Interviewer: The target is a GNAT family acetyltransferase from Lactobacillus: MKIAAIEEDLFSYNIYVAAIDEKIVAFVAFSDDELAWLYVDPSFQKQGIGSKLIEFSLTKMKRPTYLEVLTGNPAKSLYLHKGFKFLQHESGKMPGNETFHVEVDLLIYK

The starting minibinder is: MSKKFRIIHDWNAKDGGGEKELNLTPEEARKILLEALKSILEKEIEVADGVYREYLEELYDLLFN

Co-folded model of the target and the binder:
Amino acid sequence: MKIAAIEEDLFSYNIYVAAIDEKIVAFVAFSDDELAWLYVDPSFQKQGIGSKLIEFSLTKMKRPTYLEVLTGNPAKSLYLHKGFKFLQHESGKMPGNETFHVEVDLLIYK
Amino acid sequence: MSKKFRIIHDWNAKDGGGEKELNLTPEEARKILLEALKSILEKEIEVADGVYREYLEELYDLLFN
């Protein structure tokens, strides 16, 4: 059981949320040089919330900054639209589960 | 180890939204975010497919099961 490792990873970042009528519908987690988590409630997608959270995060981060986007994650197109560029493909393991293989693209924002 | 938990934007706020800092203990902030993440992941899993869906399902299990 590895729940503590991935939860600790999440809360090691600066976390900001977007709320509608007191309901959290999205959040972003980032450090000085890594945009690590971005999730938007599917019921509220296509309203610019993800774009706004990315823009906000970039105002707080150093440059260059980086993110890893999972293979198949539809957010990759949004990151590219916001100005992130492909740097390299990477393979690794899921934090908290060393038996779970992941493939990501490393993107850079200069 | 805890980071501040903030409201960046409220799309339906009558004051036009904005950045709002909540006065929560680290434990309260963690609970509120994890509850929101649980709901968001449940919905995202319903619409995702392929290896991305598999990742989301494992993430959900690590956090909530």

Designer: All structures and mutation effects here are inferred from computational predictions, not measured.

Interviewer: What does p.His9Asp/p.Asp10Leu/p.Tyr55Phe do to the binder?

Designer: His9 and Asp10 only graze the target near Ala19, while Tyr55 rests against target Leu70, Met94, Phe100 and Val102. The design outperforms the start in silico and becomes the template for further mutations. Phe55 keeps those hydrophobic partners, Asp9 meets target Tyr16, and Leu10 forms a backbone hydrogen bond with target Ile15. Better strand pairing may contribute, though no mutation is isolated.

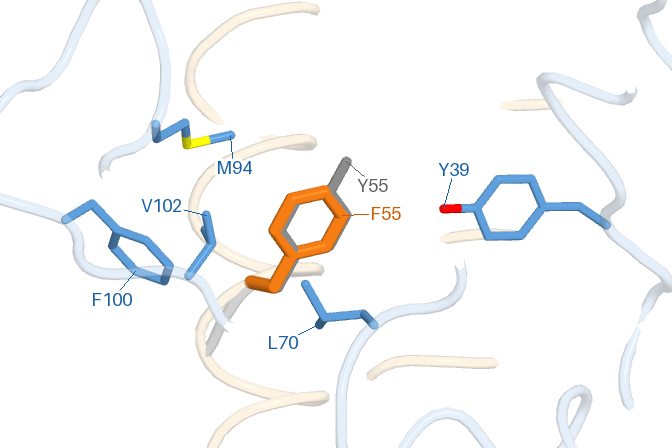
The p.Tyr55Phe site, old side chain gray and new orange, with target Leu70, Met94, Phe100 and Val102 in blue. Only one of the repeated predictions is pictured each time, with dashes for its possible hydrogen bonds; a bond that most other predictions lack is treated as absent in the text.

Interviewer: What about p.Phe5Asn/p.Leu56Tyr/p.Glu58His?

Designer: Phe5 lies against target Ala18, Ile20, Ile49 and Lys52, Leu56 touches target Tyr39, and Glu58 hydrogen-bonds to target Asn97. This ranks far worse than the template. Tyr56 and His58 keep their predecessors' contacts, but the binder shifts and Asn5 ends up at target Phe11. A small polar residue probably cannot hold the ring's largely hydrophobic site.

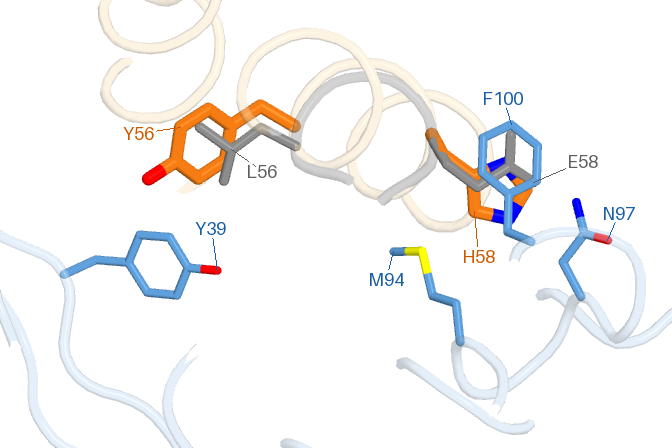
Mutations p.Leu56Tyr/p.Glu58His beside target Tyr39, Met94, Asn97 and Phe100.

Interviewer: And p.Asp9Gln/p.Leu22Ile/p.Glu57Lys?

Designer: Asp9 touches target Tyr16, and the other two make no consistent target contact. By the model, this design is more likely to bind, so it becomes the template. Gln9 still meets that tyrosine, while Ile22 and Lys57 stay out of the interface, leaving the gain unexplained by contacts.

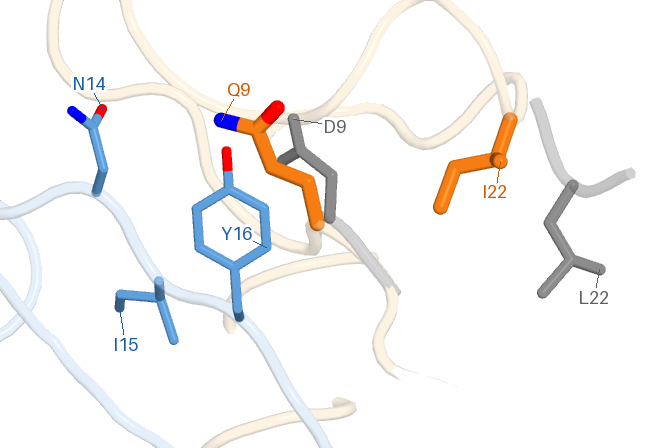
Mutations p.Asp9Gln/p.Leu22Ile with target Asn14, Ile15 and Tyr16.

Interviewer: How does p.Lys4Met/p.Phe5Trp/p.Trp11Met fare?

Designer: Lys4 brushes target Ile20, Phe5 occupies its hydrophobic site, and Trp11 lies against target Phe11 and Ile15, hydrogen-bonding to both backbones. The design underperforms in silico. Met4 stays peripheral and Trp5 keeps the same partners, but Met11 loses the bond to target Phe11. That loss or the extra bulk at binder position 5 could be responsible.

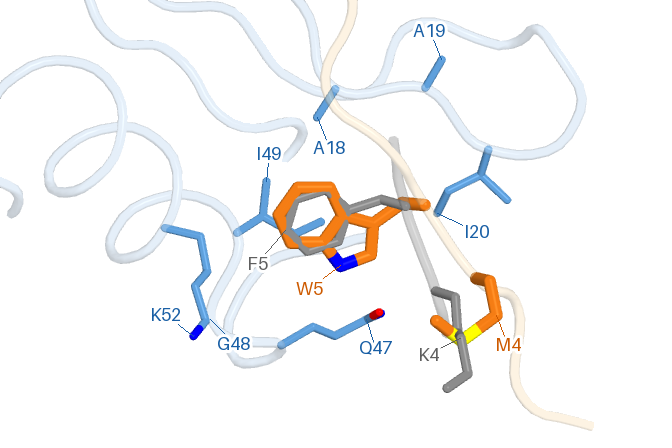
Mutations p.Lys4Met/p.Phe5Trp near target Ala18, Ile20, Ile49 and Lys52.

Interviewer: What happens with p.Ile7Asn/p.Leu33Val/p.Glu54Thr?

Designer: Ile7 nestles among target Tyr16, Leu53 and Phe56, and Leu33 among target Leu10, Phe11, Ile15 and Phe27. Glu54 skims target Phe100. The result ranks far worse. Thr54 settles against that ring, but the binder moves, Asn7 disengages, and Val33 reaches only target Phe11 and Ile15. Weakening two hydrophobic patches is the likely cost.

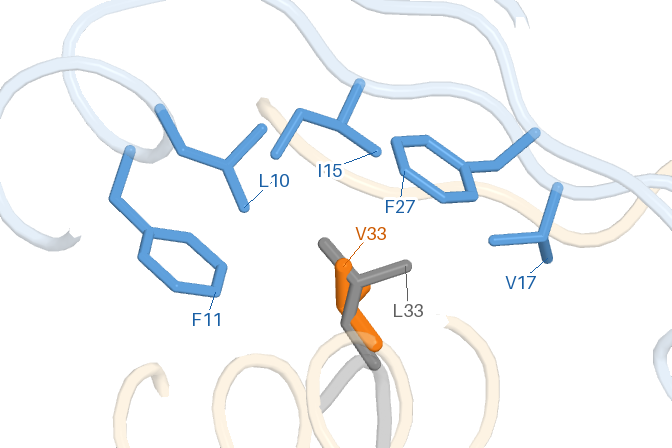
Mutation p.Leu33Val among target Leu10, Phe11, Ile15 and Phe27.

Interviewer: And with p.Lys4Gln/p.Leu56Phe?

Designer: Lys4 has only a glancing contact with target Ile20, and Leu56 leans on target Tyr39. The design ranks about level, so the template stays. Gln4 remains marginal and Phe56 meets the same tyrosine, suggesting that a ring adds little here.

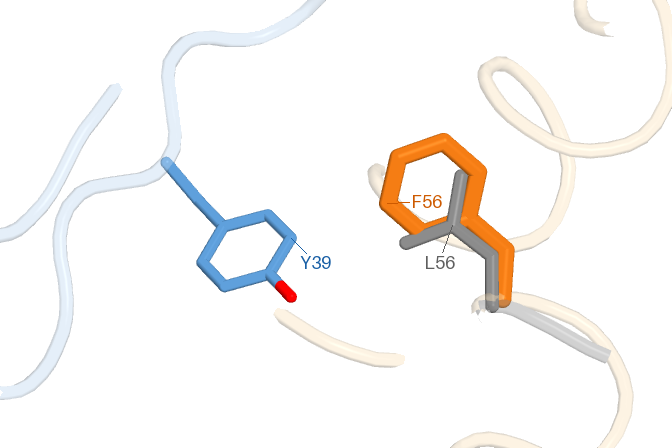
Mutation p.Leu56Phe next to target Tyr39.

Interviewer: What comes of p.Ile7Ala/p.Ala13Val/p.Leu62Phe?

Designer: Ile7 covers the patch around target Leu53, Ala13's backbone hydrogen-bonds to target Asn14, and Leu62 touches target Ile6, Met94, Gly96 and Asn97. The model makes this design far less likely to bind. The binder is displaced, Ala7 and Val13 have no stable contacts, and Phe62 trades target Met94 for Lys2 and Ile3. Losing Ile7 again looks costly, although the other mutations may share the blame.

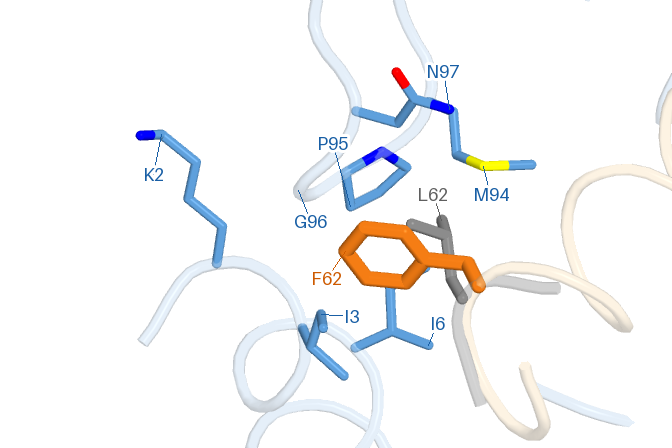
Mutation p.Leu62Phe with target Lys2, Ile3, Ile6, Met94 and Asn97.

Interviewer: How about p.Lys4Asp/p.Leu37Val?

Designer: Lys4 sits at the fringe by target Ile20, and Leu37 touches target Phe27. Performance in silico is essentially unchanged, and the template is kept. Val37 still reaches that ring, as binder Ile40 now does, perhaps compensating for the shorter side chain. Asp4 hardly engages, which may be why reversing the charge is tolerated.

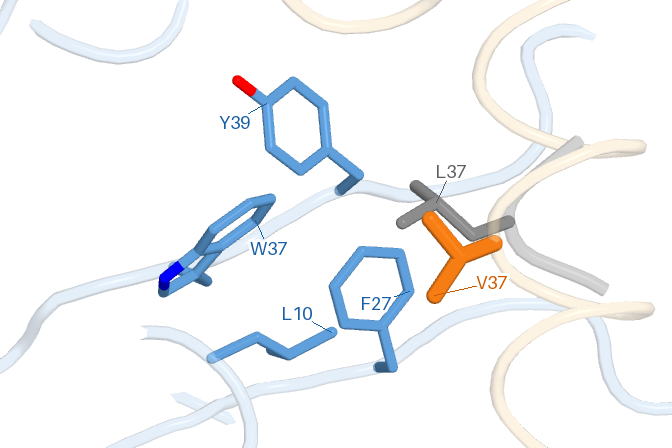
Mutation p.Leu37Val near target Leu10, Phe27, Trp37 and Tyr39.

Interviewer: Where does p.Leu41Arg/p.Phe55Arg/p.Glu58Gly land?

Designer: Leu41 rests on target Tyr39, while Phe55 and Glu58 both contact target Met94 and Phe100. It ranks far worse, and the model cannot place the binder reliably, so new contacts are unknown. Plausibly, the arginines put charge on hydrophobic surfaces while glycine destabilizes the binder's second helix.

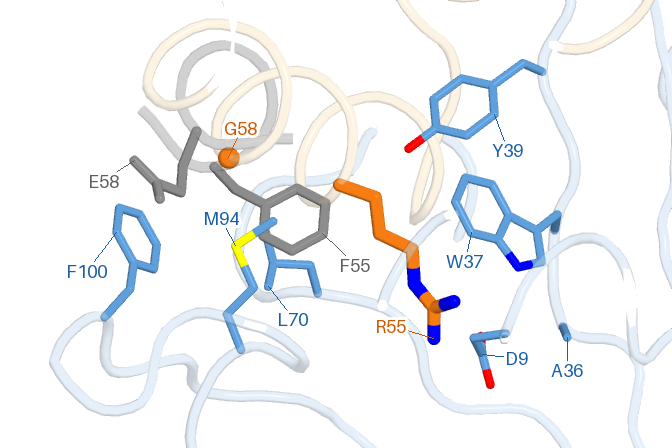
Mutations p.Phe55Arg/p.Glu58Gly laid onto the template's pose, with target Tyr39, Leu70, Met94 and Phe100.

Interviewer: What of p.Phe5Leu/p.Trp11Lys?

Designer: Phe5 sits by target Ile20, Ile49 and Lys52, and Trp11 by target Phe11 and Ile15. This design underperforms heavily in silico. Leu5 no longer reaches target Lys52. Lys11 bonds to the backbone of target Phe11 but loses the packing and the strand bond to target Ile15. These aromatics may secure the two ends of the binder's strand.

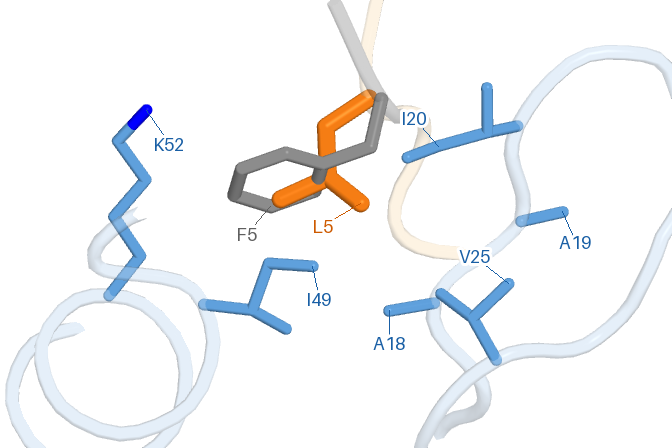
Mutation p.Phe5Leu among target Ala18, Ile20, Ile49 and Lys52.

Interviewer: And p.Asn12Ser/p.Leu41Phe/p.Phe55Leu?

Designer: Asn12 grazes target Asn14, Leu41 meets target Tyr39, and Phe55 fills the site that includes target Met94. Binding is less likely, by the model. Ser12 stays marginal and Phe41 adds target Trp37, but Leu55 loses the methionine contact. Leucine may fill that site less fully than a ring.

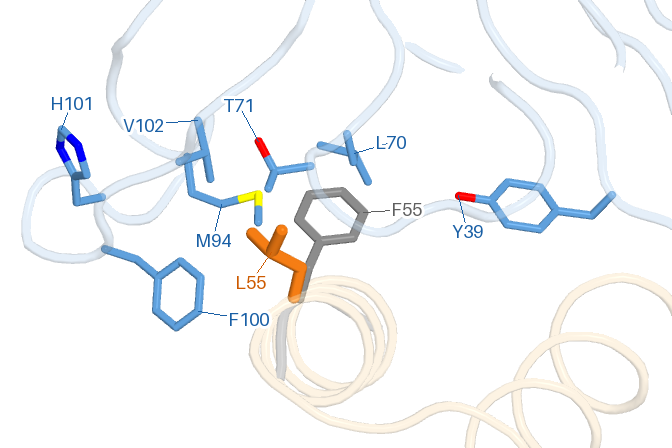
Mutation p.Phe55Leu with target Leu70, Met94, Phe100 and Val102.

Interviewer: What does p.Ile8Leu/p.Glu54His/p.Leu63Pro do?

Designer: Ile8 pairs its backbone with target Val17, Glu54 skims target Phe100, and Leu63 lies against target Ile6 and Glu7. The design ranks far worse. Leu8 keeps the pairing and His54 rests on the phenylalanine, but Pro63 disengages and the binder shifts. Proline lacks a backbone amide hydrogen and probably disturbs the end of the helix.

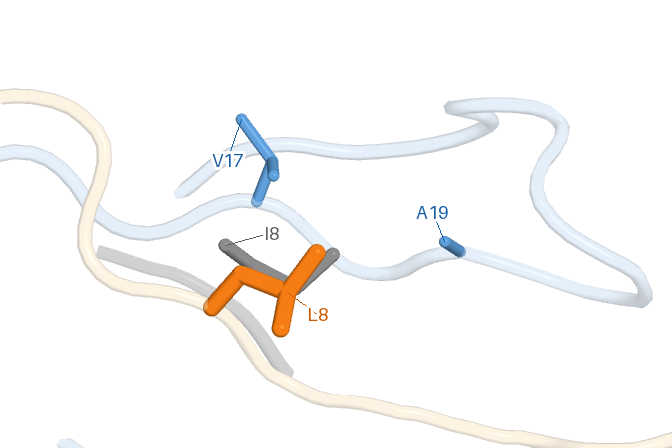
Mutation p.Ile8Leu beside target Val17 and Ala19.

Interviewer: How does p.Trp11Val/p.Ala13Pro/p.Leu33Ile compare?

Designer: Trp11 and Leu33 share target Phe11 and Ile15, and Ala13 bonds to target Asn14. It underperforms the template in silico. Val11 keeps its packing without the hydrogen bond to target Phe11, Pro13 loses the bond to target Asn14, and Ile33 misses target Leu10 and Phe27. Several small losses may add up.

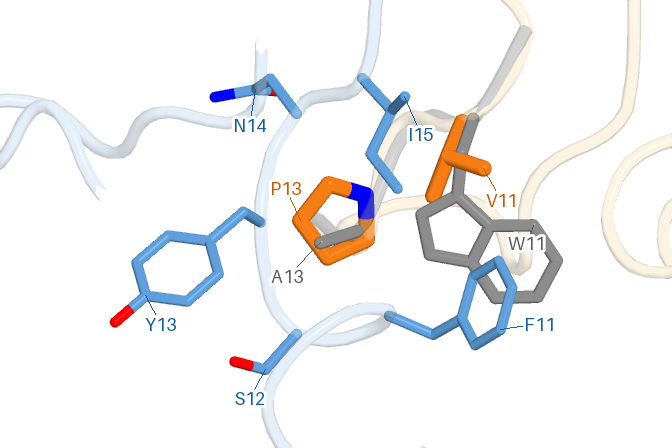
Mutations p.Trp11Val/p.Ala13Pro along target Phe11 through Ile15.

Interviewer: What about p.Leu10Ala/p.Leu34Lys/p.Leu63Pro?

Designer: Binder Leu10 pairs with target Ile15, Leu34 touches target Glu7 and Phe11, and Leu63 touches target Ile6 and Glu7. This one is far less likely to bind, by the model. Ala10 keeps the pairing and Lys34 gains a salt bridge to target Glu7, yet Pro63 scarcely reaches the target. The proline is again a suspect, though not tested alone.

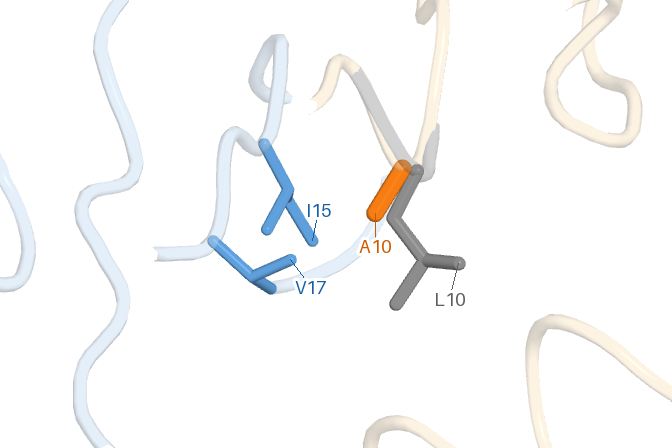
Mutation p.Leu10Ala with target Ile15 and Val17.

Interviewer: And p.Lys14Gln/p.Glu44Gln?

Designer: Lys14 brushes target Asn14, while Glu44 touches target Pro42 and hydrogen-bonds to target Gln45. The design ranks better and becomes the template. Gln14 remains peripheral, whereas Gln44 keeps the proline contact and bonds to the backbone of target Val40. An amide can donate a hydrogen bond where a carboxylate cannot, which may explain the pair's gain.

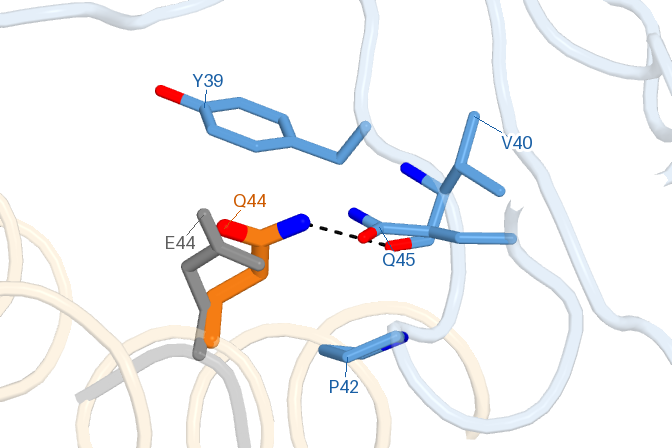
Mutation p.Glu44Gln near target Tyr39, Val40, Pro42 and Gln45.

Interviewer: What happens with p.Trp11Ser/p.Val51Leu/p.Glu58Tyr?

Designer: Trp11 holds target Phe11 and Ile15, Val51 touches target Thr71, and Glu58 bonds to target Asn97. In silico, it underperforms the new template by a wide margin. Ser11 loses the phenylalanine, Leu51 makes only faint contacts, and Tyr58 bonds to the backbone of target Pro95 instead. Removing the large indole probably contributes.

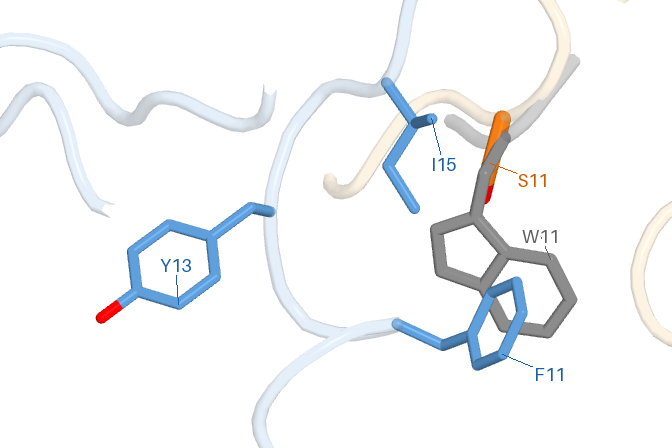
Mutation p.Trp11Ser beside target Phe11, Tyr13 and Ile15.

Interviewer: How does p.Trp11Val/p.Leu37Phe/p.Phe55Met fare?

Designer: Trp11 bonds to target Phe11, and Phe55's partners include target Val102. Leu37 in this template only skims target Leu10, Phe27, Trp37 and Tyr39. The design ranks far worse. Phe37 engages all four, but Val11 loses that hydrogen bond and Met55 loses the valine contact. Either the new ring fits poorly or, perhaps, it cannot offset the two removed.

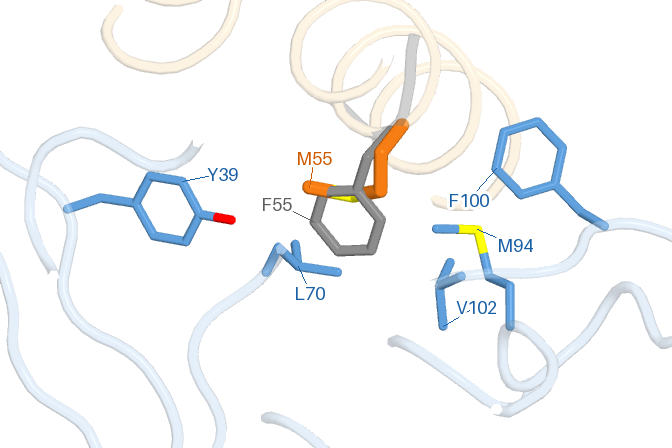
Mutation p.Phe55Met among target Leu70, Met94, Phe100 and Val102.

Interviewer: And p.Ile40Arg/p.Gln44Leu?

Designer: Ile40 contacts target Val25, Ala26, Tyr39 and Asp41, and Gln44 bonds to target Val40. The model finds binding less likely. Arg40 hydrogen-bonds to the backbones of target Ile24 and Val25, while Leu44 lies against target Tyr39 and Pro42 without glutamine's bond. That loss, or partly burying a charge, may outweigh the new bonds.

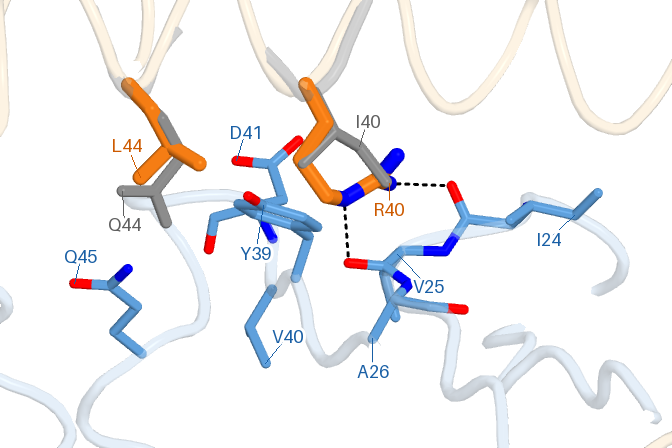
Mutations p.Ile40Arg/p.Gln44Leu with target Ile24, Val25, Tyr39, Val40 and Asp41.

Interviewer: Which design is best overall?

Designer: The template carrying p.His9Gln/p.Asp10Leu/p.Lys14Gln/p.Leu22Ile/p.Glu44Gln/p.Tyr55Phe/p.Glu57Lys ranks far better than the start, with a confidently predicted interface. Its sequence is: MSKKFRIIQLWNAQDGGGEKEINLTPEEARKILLEALKSILEKQIEVADGVYREFLKELYDLLFN

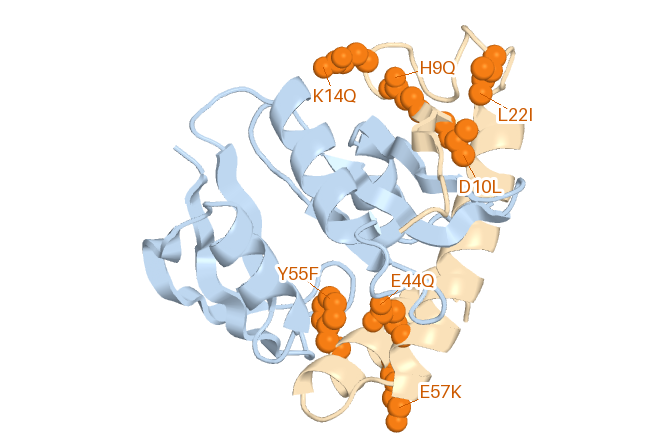
The final complex, target pale blue and binder pale orange, with side chains that differ from the start as orange spheres.

Interviewer: So what does this target want from a binder?

Designer: The predictions favor a strand whose backbone pairs with target Ile15, Val17 and Ala19, secured by three hydrophobic side chains. These are Phe5 by target Ile20 and Ile49, Ile7 by target Tyr16, Leu53 and Phe56, and Trp11 both packing and hydrogen-bonding at target Phe11.

On the binder's helices, they favor Leu33 against target Phe11 and Phe27, a hydrophobic Ile40, and an amide at position 44 for the backbone of target Val40. They also favor the Phe55 ring among target Leu70, Met94, Phe100 and Val102, Glu58 bonding to target Asn97, and Leu63 by target Ile6.

Binder position 4 tolerates changes of charge, and Val37 and Phe56 appear neutral. The predictions disfavor small or polar residues at binder position 7, replacing Phe5, Trp11 or Phe55, putting charge on hydrophobic patches, and proline at position 63. Because the mutations come in groups, each preference is an inference, but extra contacts elsewhere do not seem to make up for losing these anchors.